Engineer: The target is the S4 RNA-binding domain of small ribosomal subunit protein uS4 from Methanocorpusculum labreanum.

Target sequence: RRLQTIVYRKGLARSPKQARQLITHGHIAINGQRVSVPSYMVSIAEEAGIMYYATSSLGDEANGERQRIMNQR

Starting minibinder: MDEEELRRIVQGLRALISDMVNKSRKIREDVRKPGGPDPRKVRKRMRFYRDFIEMARERIEEIERALERRARQ

Modelled complex:
């Protein structure tokens, strides 16, 4: 259950290649946590939390705050 | 998939389009600087951004039409 496969299967990308590029460029998050590894093994519970990540939207301020906290760990 | 989730997807796509447009402009500026990124890698990334933006706009229209149909029953 690789993140690349799930991003493609959920329709967030039209091809596995596009899904990989979205992930490696940091445009995919799991529950607000940006994940840039296409081979990340996604649990069943995590699948529902997969969504686009953008660094310059209003939602980015909330995500950026959470991401800064996660980077400290 | 409920209406709220579809709206989050539309919001995510719109934010990501804006982010990719801004990043594309920044990358074009940076490639001209000494020590900047490899022009071949820049071209590949720009093609990815262009292709994703085109798909994302189509996807937004599809979702918005579906939301409109659900509002009418």
């Amino acid at each position: 259950r690789r993140l690349q496969t799930i991003v493609y299967r959920k329709g967030l990308a039209r091809s596995p290649k596009q899904a990989r590029q979205l992930i490696t460029h940091g445009h995919i998050a799991i529950n607000g946590q940006r994940v840039s590894v296409p081979s990340y093994m996604v649990s069943i519970a995590e699948e529902a939390g997969i969504m686009y990540y953008a660094t310059s939207s209003l939602g980015d301020e909330a995500n950026g705050e959470r991401q800064r906290i996660m980077n400290q760990r | 998939m409920d209406e709220e989730e579809l709206r989050r997807i539309v919001q995510g796509l719109r934010a990501l389009i804006s982010d990719m447009v801004n990043k594309s402009r920044k990358i074009r500026e940076d490639v001209r600087k000494p020590g900047g990124p490899d022009p071949r890698k820049v071209r590949k990334r720009m093609r990815f951004y262009r292709d994703f933006i085109e798909m994302a706009r189509e996807r937004i229209e599809e979702i918005e039409r579906a939301l409109e149909r659900r509002a009418r029953q």

Analyst: All structures and outcomes here are computed, not measured.

Engineer: Which is predicted to bind more tightly, the starting baseline or a candidate with L13→F in the binder's first helix?

Analyst: The baseline, by far. L13 rests against target Y52, whereas the phenylalanine candidate has no reliable placement. The ring may be too bulky here.

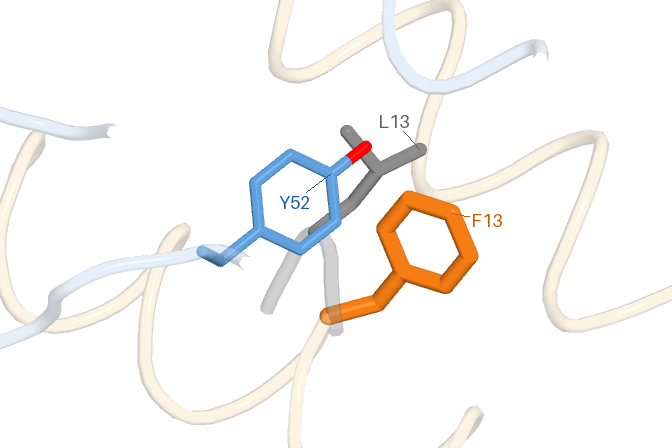
L13→F beside target Y52, with the old side chain gray, the new one orange and target residues blue. Only one of the repeated predictions is pictured each time, with dashes for its possible hydrogen bonds; some don't hold up in repeat predictions, and the text doesn't count them.

Engineer: Are F48→Y, F52→L and E62→Q, in the second helix, neutral together?

Analyst: No, predicted binding weakens. The binder shifts: Y48 hydrogen-bonds to target H27 but loses F48's contacts with Q21 and L22, and L52 loses F52's with target Q18 and Y52. Position 62 stays unengaged. No single substitution can be blamed.

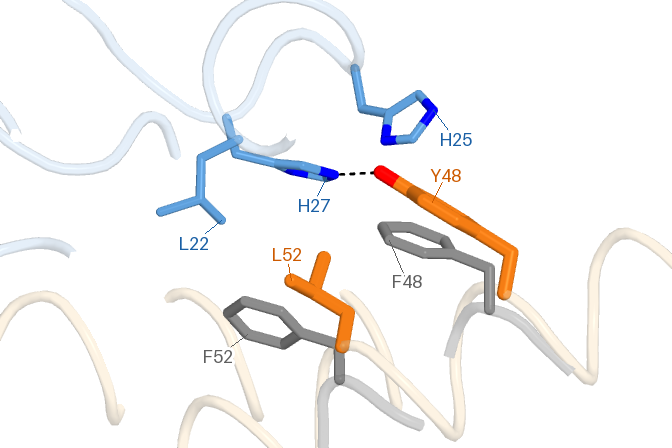
F48→Y and F52→L near target L22, H25 and H27, with the old binder overlaid on the new pose.

Engineer: Can F48→S be regarded as beneficial?

Analyst: No, it is predicted to be detrimental. Phenylalanine covers target Q21, L22 and H25, while serine only grazes H25, probably leaving that helical surface exposed.

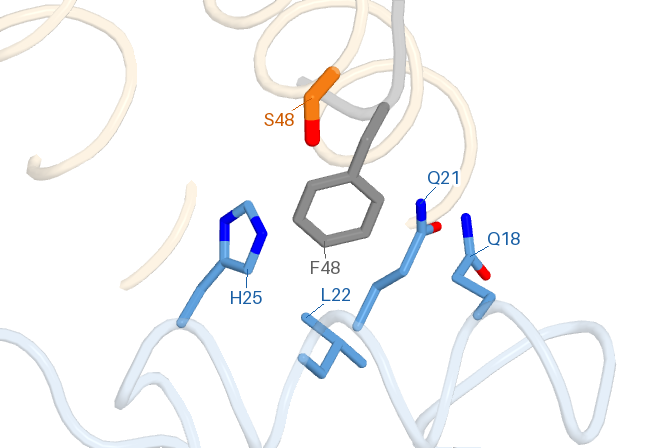
F48→S with target Q18, Q21, L22 and H25.

Engineer: What is your verdict on F52→L alone?

Analyst: A predicted hindrance. Leucine keeps target Q18 and L22 but misses Y52, and binder F48 loses L22. The smaller side chain seems to fill this space less well.

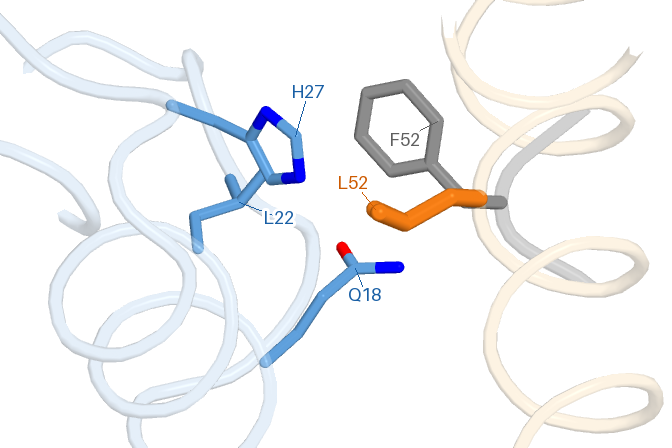
F52→L near target Q18, L22 and H27, with the old binder overlaid on the new pose.

Engineer: How do R8→E, L16→F and F48→M together compare with the baseline?

Analyst: The baseline is expected to bind more tightly. F16 adds target L22 to its contacts with H27 and Y52, but M48 gives up L22, binder F52 loses target Y52, and position 8 loses a faint touch on M51. Their individual effects are unresolved.

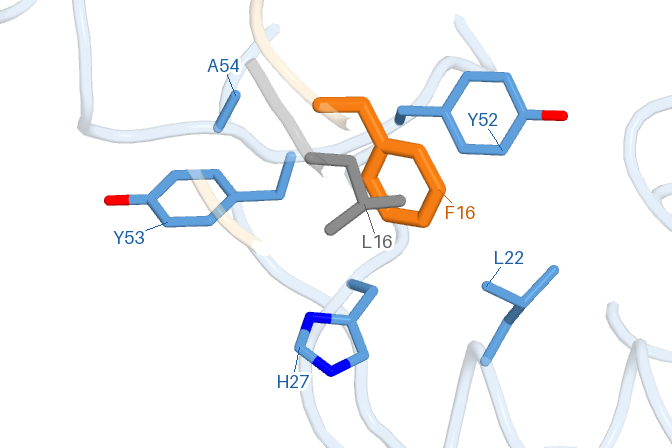
L16→F among target L22, H27 and Y52.

Engineer: Is E58→D neutral?

Analyst: Yes, in the predictions. Neither acid holds a steady target contact from the second helix, so shortening it plausibly costs little. The baseline stands.

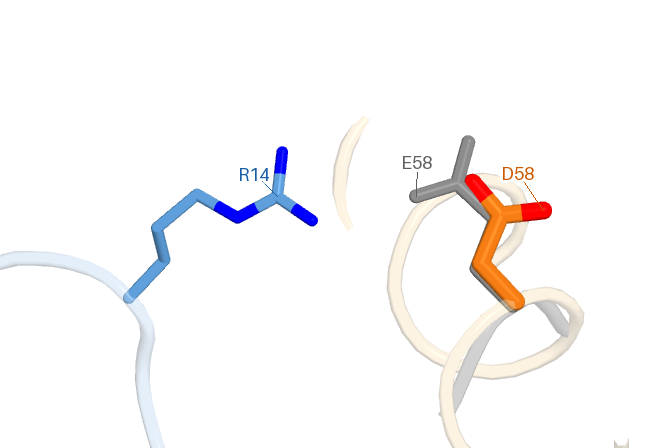
E58→D near target R14.

Engineer: Does L16→V benefit binding?

Analyst: Yes, it is predicted to, and it enters the baseline. Valine contacts target H27 and Y52 just as leucine does, and binder K23 loses its hydrogen bond to T55. A compact side chain may sit more comfortably, but the contacts don't explain the gain.

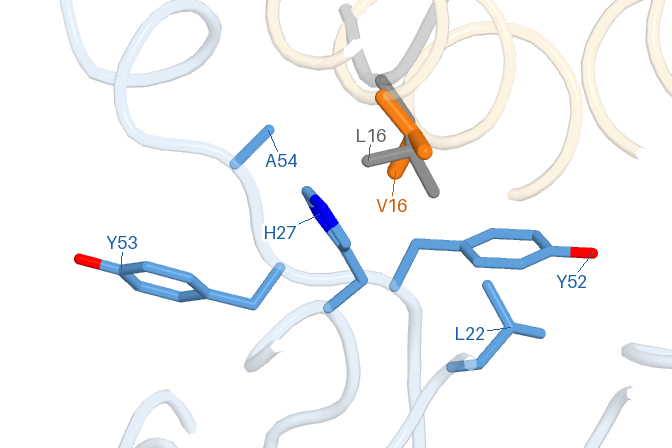
L16→V among target L22, H27 and Y52.

Engineer: Is V21→Q a help, a hindrance or neither?

Analyst: Neither, as modelled. Both residues stay clear of the target at this first-helix position, and the baseline keeps valine.

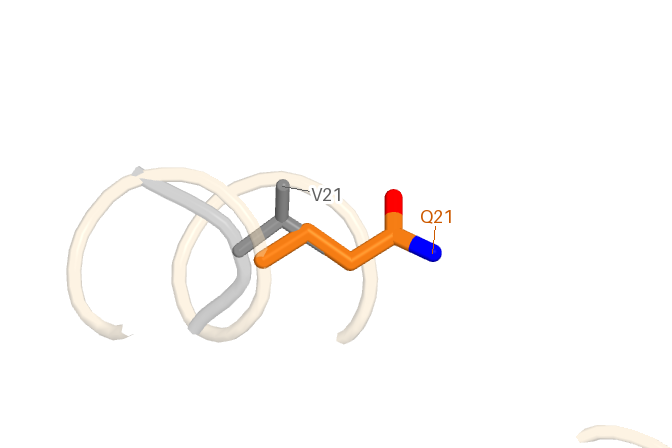
V21→Q, with no target residue close enough to draw.

Engineer: Which is favored, the baseline or a candidate with D19→E, K23→S and F48→L?

Analyst: The baseline, by a wide predicted margin. E19 hydrogen-bonds to target T55 but loses D19's hold on A54 and S56. S23 drops light contacts with target H25 and H27, and L48 retains only Q21. Losses along both binder helices may add up.

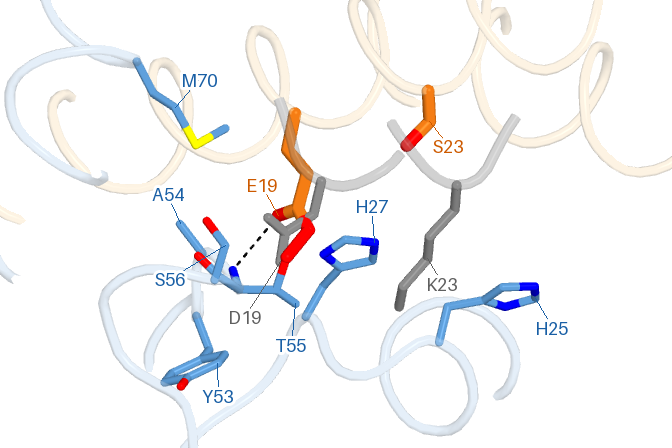
D19→E and K23→S near target H25, H27, A54, T55 and S56.

Engineer: Is F52→D a neutral change?

Analyst: No, modelled binding suffers. The binder shifts, and aspartate hydrogen-bonds to target Q21, H25 and H27. Here those bonds apparently fail to repay the ring's lost packing against target Q18, L22 and Y52.

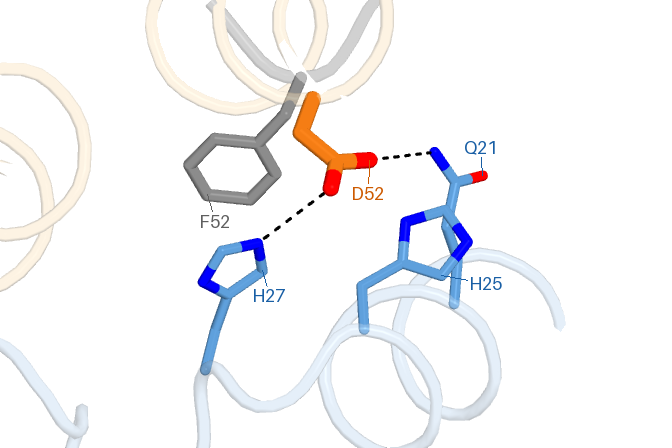
F52→D with target Q21, H25 and H27, the old binder overlaid on the new pose.

Engineer: Are V21→Q, K41→R and R59→Y beneficial together?

Analyst: No, predicted binding falls sharply. Positions 21 and 41 make no lasting target contact. In the second helix, Y59 keeps arginine's hydrogen bond to the target G11 backbone and adds packing on G11 and R14, but binder F52 loses target Y52. Suspicion falls on Y59, without proof.

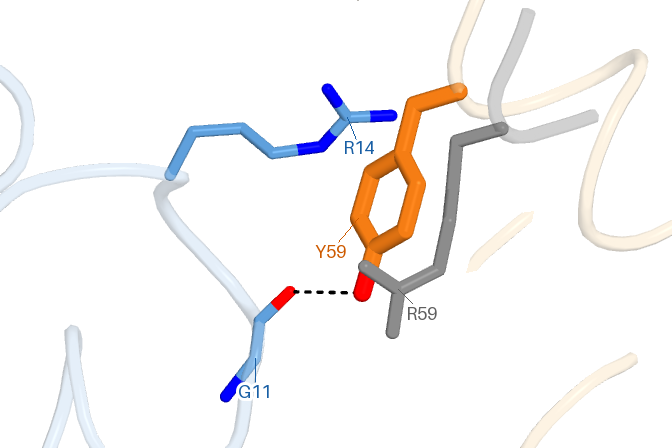
R59→Y beside target G11 and R14.

Engineer: What is your verdict on L13→V, M55→E and E62→Y?

Analyst: Together, a predicted hindrance. V13 still meets target Y52, E55 keeps methionine's contact with R14 and adds a hydrogen bond to Q18, and Y62 stays unengaged. These contacts don't account for the decline.

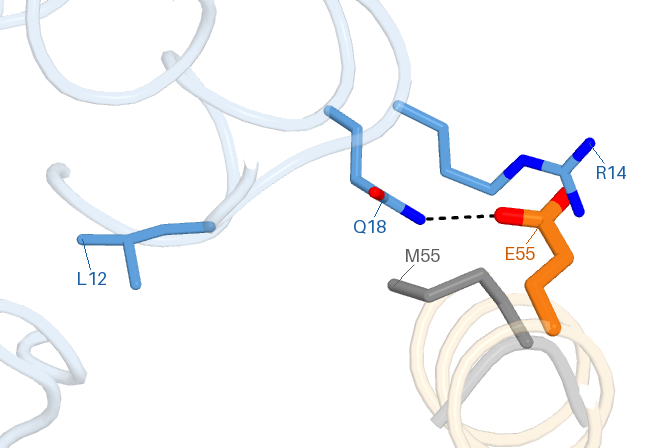
M55→E near target L12, R14 and Q18.

Engineer: How does R59→Y alone compare with the baseline?

Analyst: Its predicted binding is far weaker. The bond to target G11 survives, but binder I9 loses target M51 and binder F52 loses target Y52. In this setting, accommodating the ring may disturb packing elsewhere, which could also explain the earlier combination containing it.

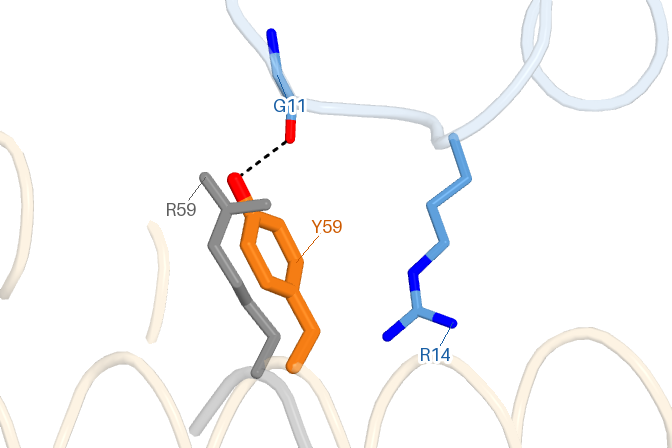
R59→Y with target G11 and R14.

Engineer: Is E29→R neutral?

Analyst: Yes, computed binding is about the same. Neither side chain engages the target from this first-helix position, which probably explains why reversing the charge is tolerated. It isn't retained.

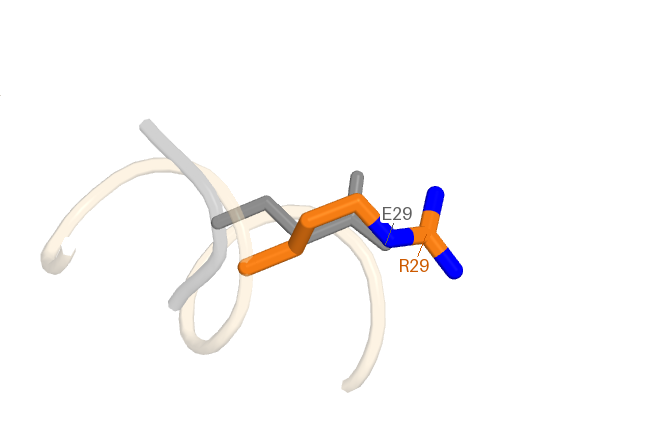
E29→R, with no target residue near enough to show.

Engineer: Can A15→Q, K23→P and M55→K be considered beneficial?

Analyst: No, they are predicted to be strongly detrimental. Q15 lies against target A54 and S57, replacing a backbone hydrogen bond to S56. K55 remains against target R14, pairing like charges, and binder E58 loses a salt bridge to that arginine. P23 loses its light histidine contacts and may distort the first helix. Any of these could contribute.

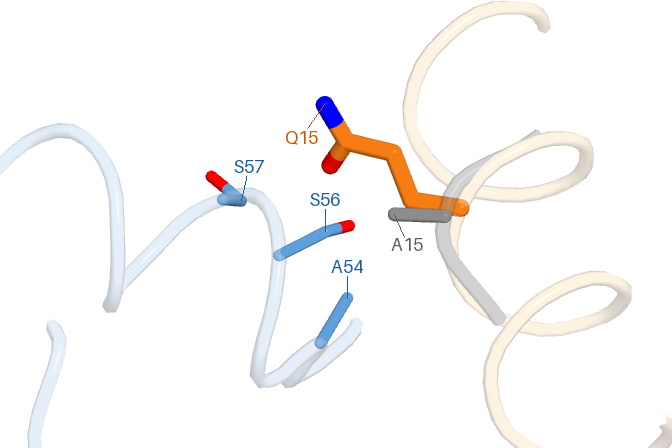
A15→Q near target A54, S56 and S57.

Engineer: Do F48→M, F52→D and R59→Y together help or hinder?

Analyst: They help predicted binding, and all three join V16 in the baseline. The binder shifts. M48 keeps only target H25, D52 exchanges the ring's packing for hydrogen bonds to Q21, H25 and H27, and Y59 lies along the G11, A13 and R14 loop, still bonded to G11's backbone. Binder M55 now covers target Q18 and L22, formerly contacted by F52.

D52 and Y59 each hurt alone, so the gain depends on the combination. Perhaps the pose that D52 favors suits tyrosine better, although M48's share is unknown.

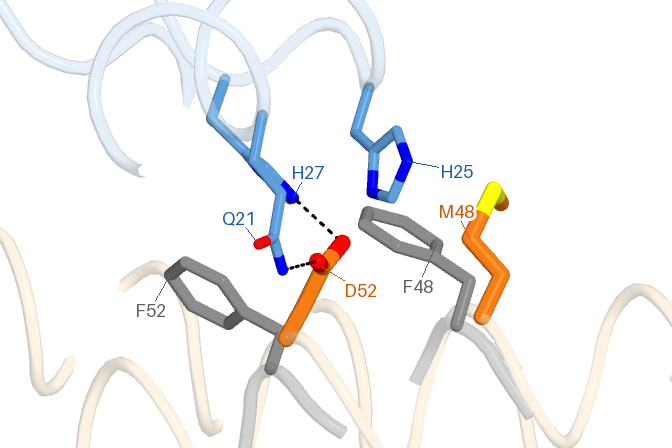
F52→D and F48→M near target Q21, H25 and H27, with the old binder overlaid on the new pose.

Engineer: Which binds more tightly, this baseline or a candidate with I9→V, L13→I and M55→I?

Analyst: The baseline, by a large predicted margin. V9 only brushes target G11 and Y52, where isoleucine sits snugly. I13 keeps target Y52, but I55 holds only Q18, losing Q21 and L22. Reduced reach at 9 and 55 is a plausible cause, though neither is isolated.

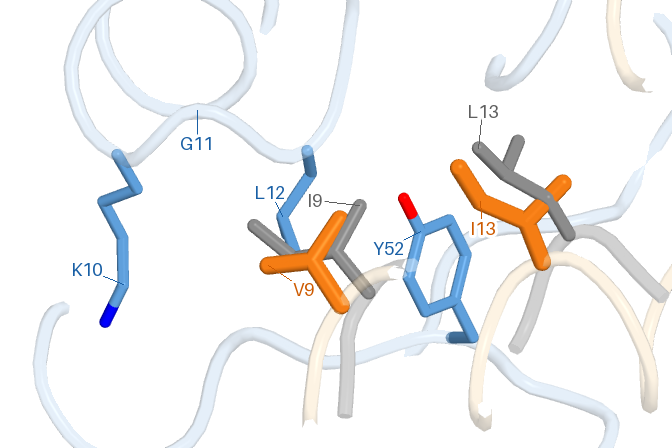
I9→V and L13→I near target G11, L12 and Y52.

Engineer: Is D52→E neutral?

Analyst: No, it is expected to weaken binding. Glutamate keeps the hydrogen bond to target H25 but loses those to Q21 and H27. The binder shifts, taking I9 off target G11 and M55 off L22. With charge unchanged, the extra methylene probably spoils the geometry.

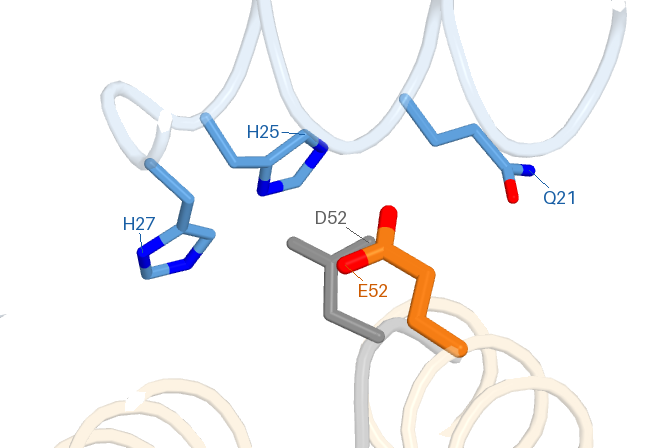
D52→E with target Q21, H25 and H27.

Engineer: Which design is best overall?

Analyst: The one carrying L16→V, F48→M, F52→D and R59→Y. It has a confidently modelled interface and far better predicted binding than the start.

Final sequence: MDEEELRRIVQGLRAVISDMVNKSRKIREDVRKPGGPDPRKVRKRMRMYRDDIEMAREYIEEIERALERRARQ

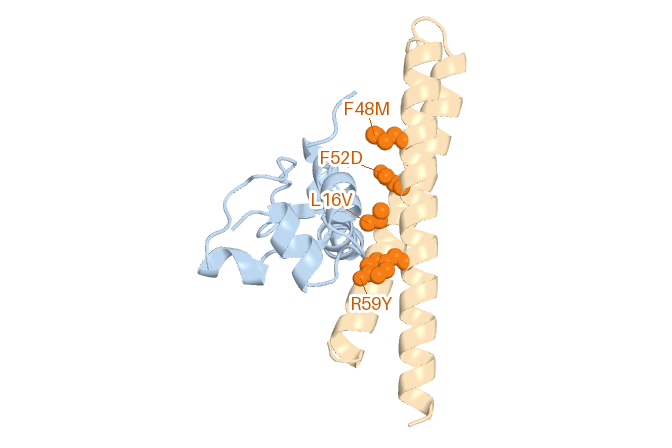
The final complex, with the target pale blue, the binder pale orange and side chains differing from the start as orange spheres.

Engineer: What does this target want from a binder?

Analyst: The predictions favor aliphatic side chains along the first helix: I9, L13 and compact V16 against target Y52, with V16 and M20 against H27.

On the second helix, they favor M48, D52 and Y59 as a set. Methionine rests on target H25, the short acid hydrogen-bonds to Q21, H25 and H27, and tyrosine covers the loop from G11 to R14. Binder M55 supplies flexible packing over target Q18, Q21 and L22, while binder E58 and E62 form salt bridges with target R14. Binder positions 21 and 29 tolerate the changes tried.

The predictions argue against phenylalanine at 13, serine at 48, leucine or glutamate at 52, and introducing D52 or Y59 alone. More tentatively, they discourage shortening 9 and 55 or putting proline in the first helix.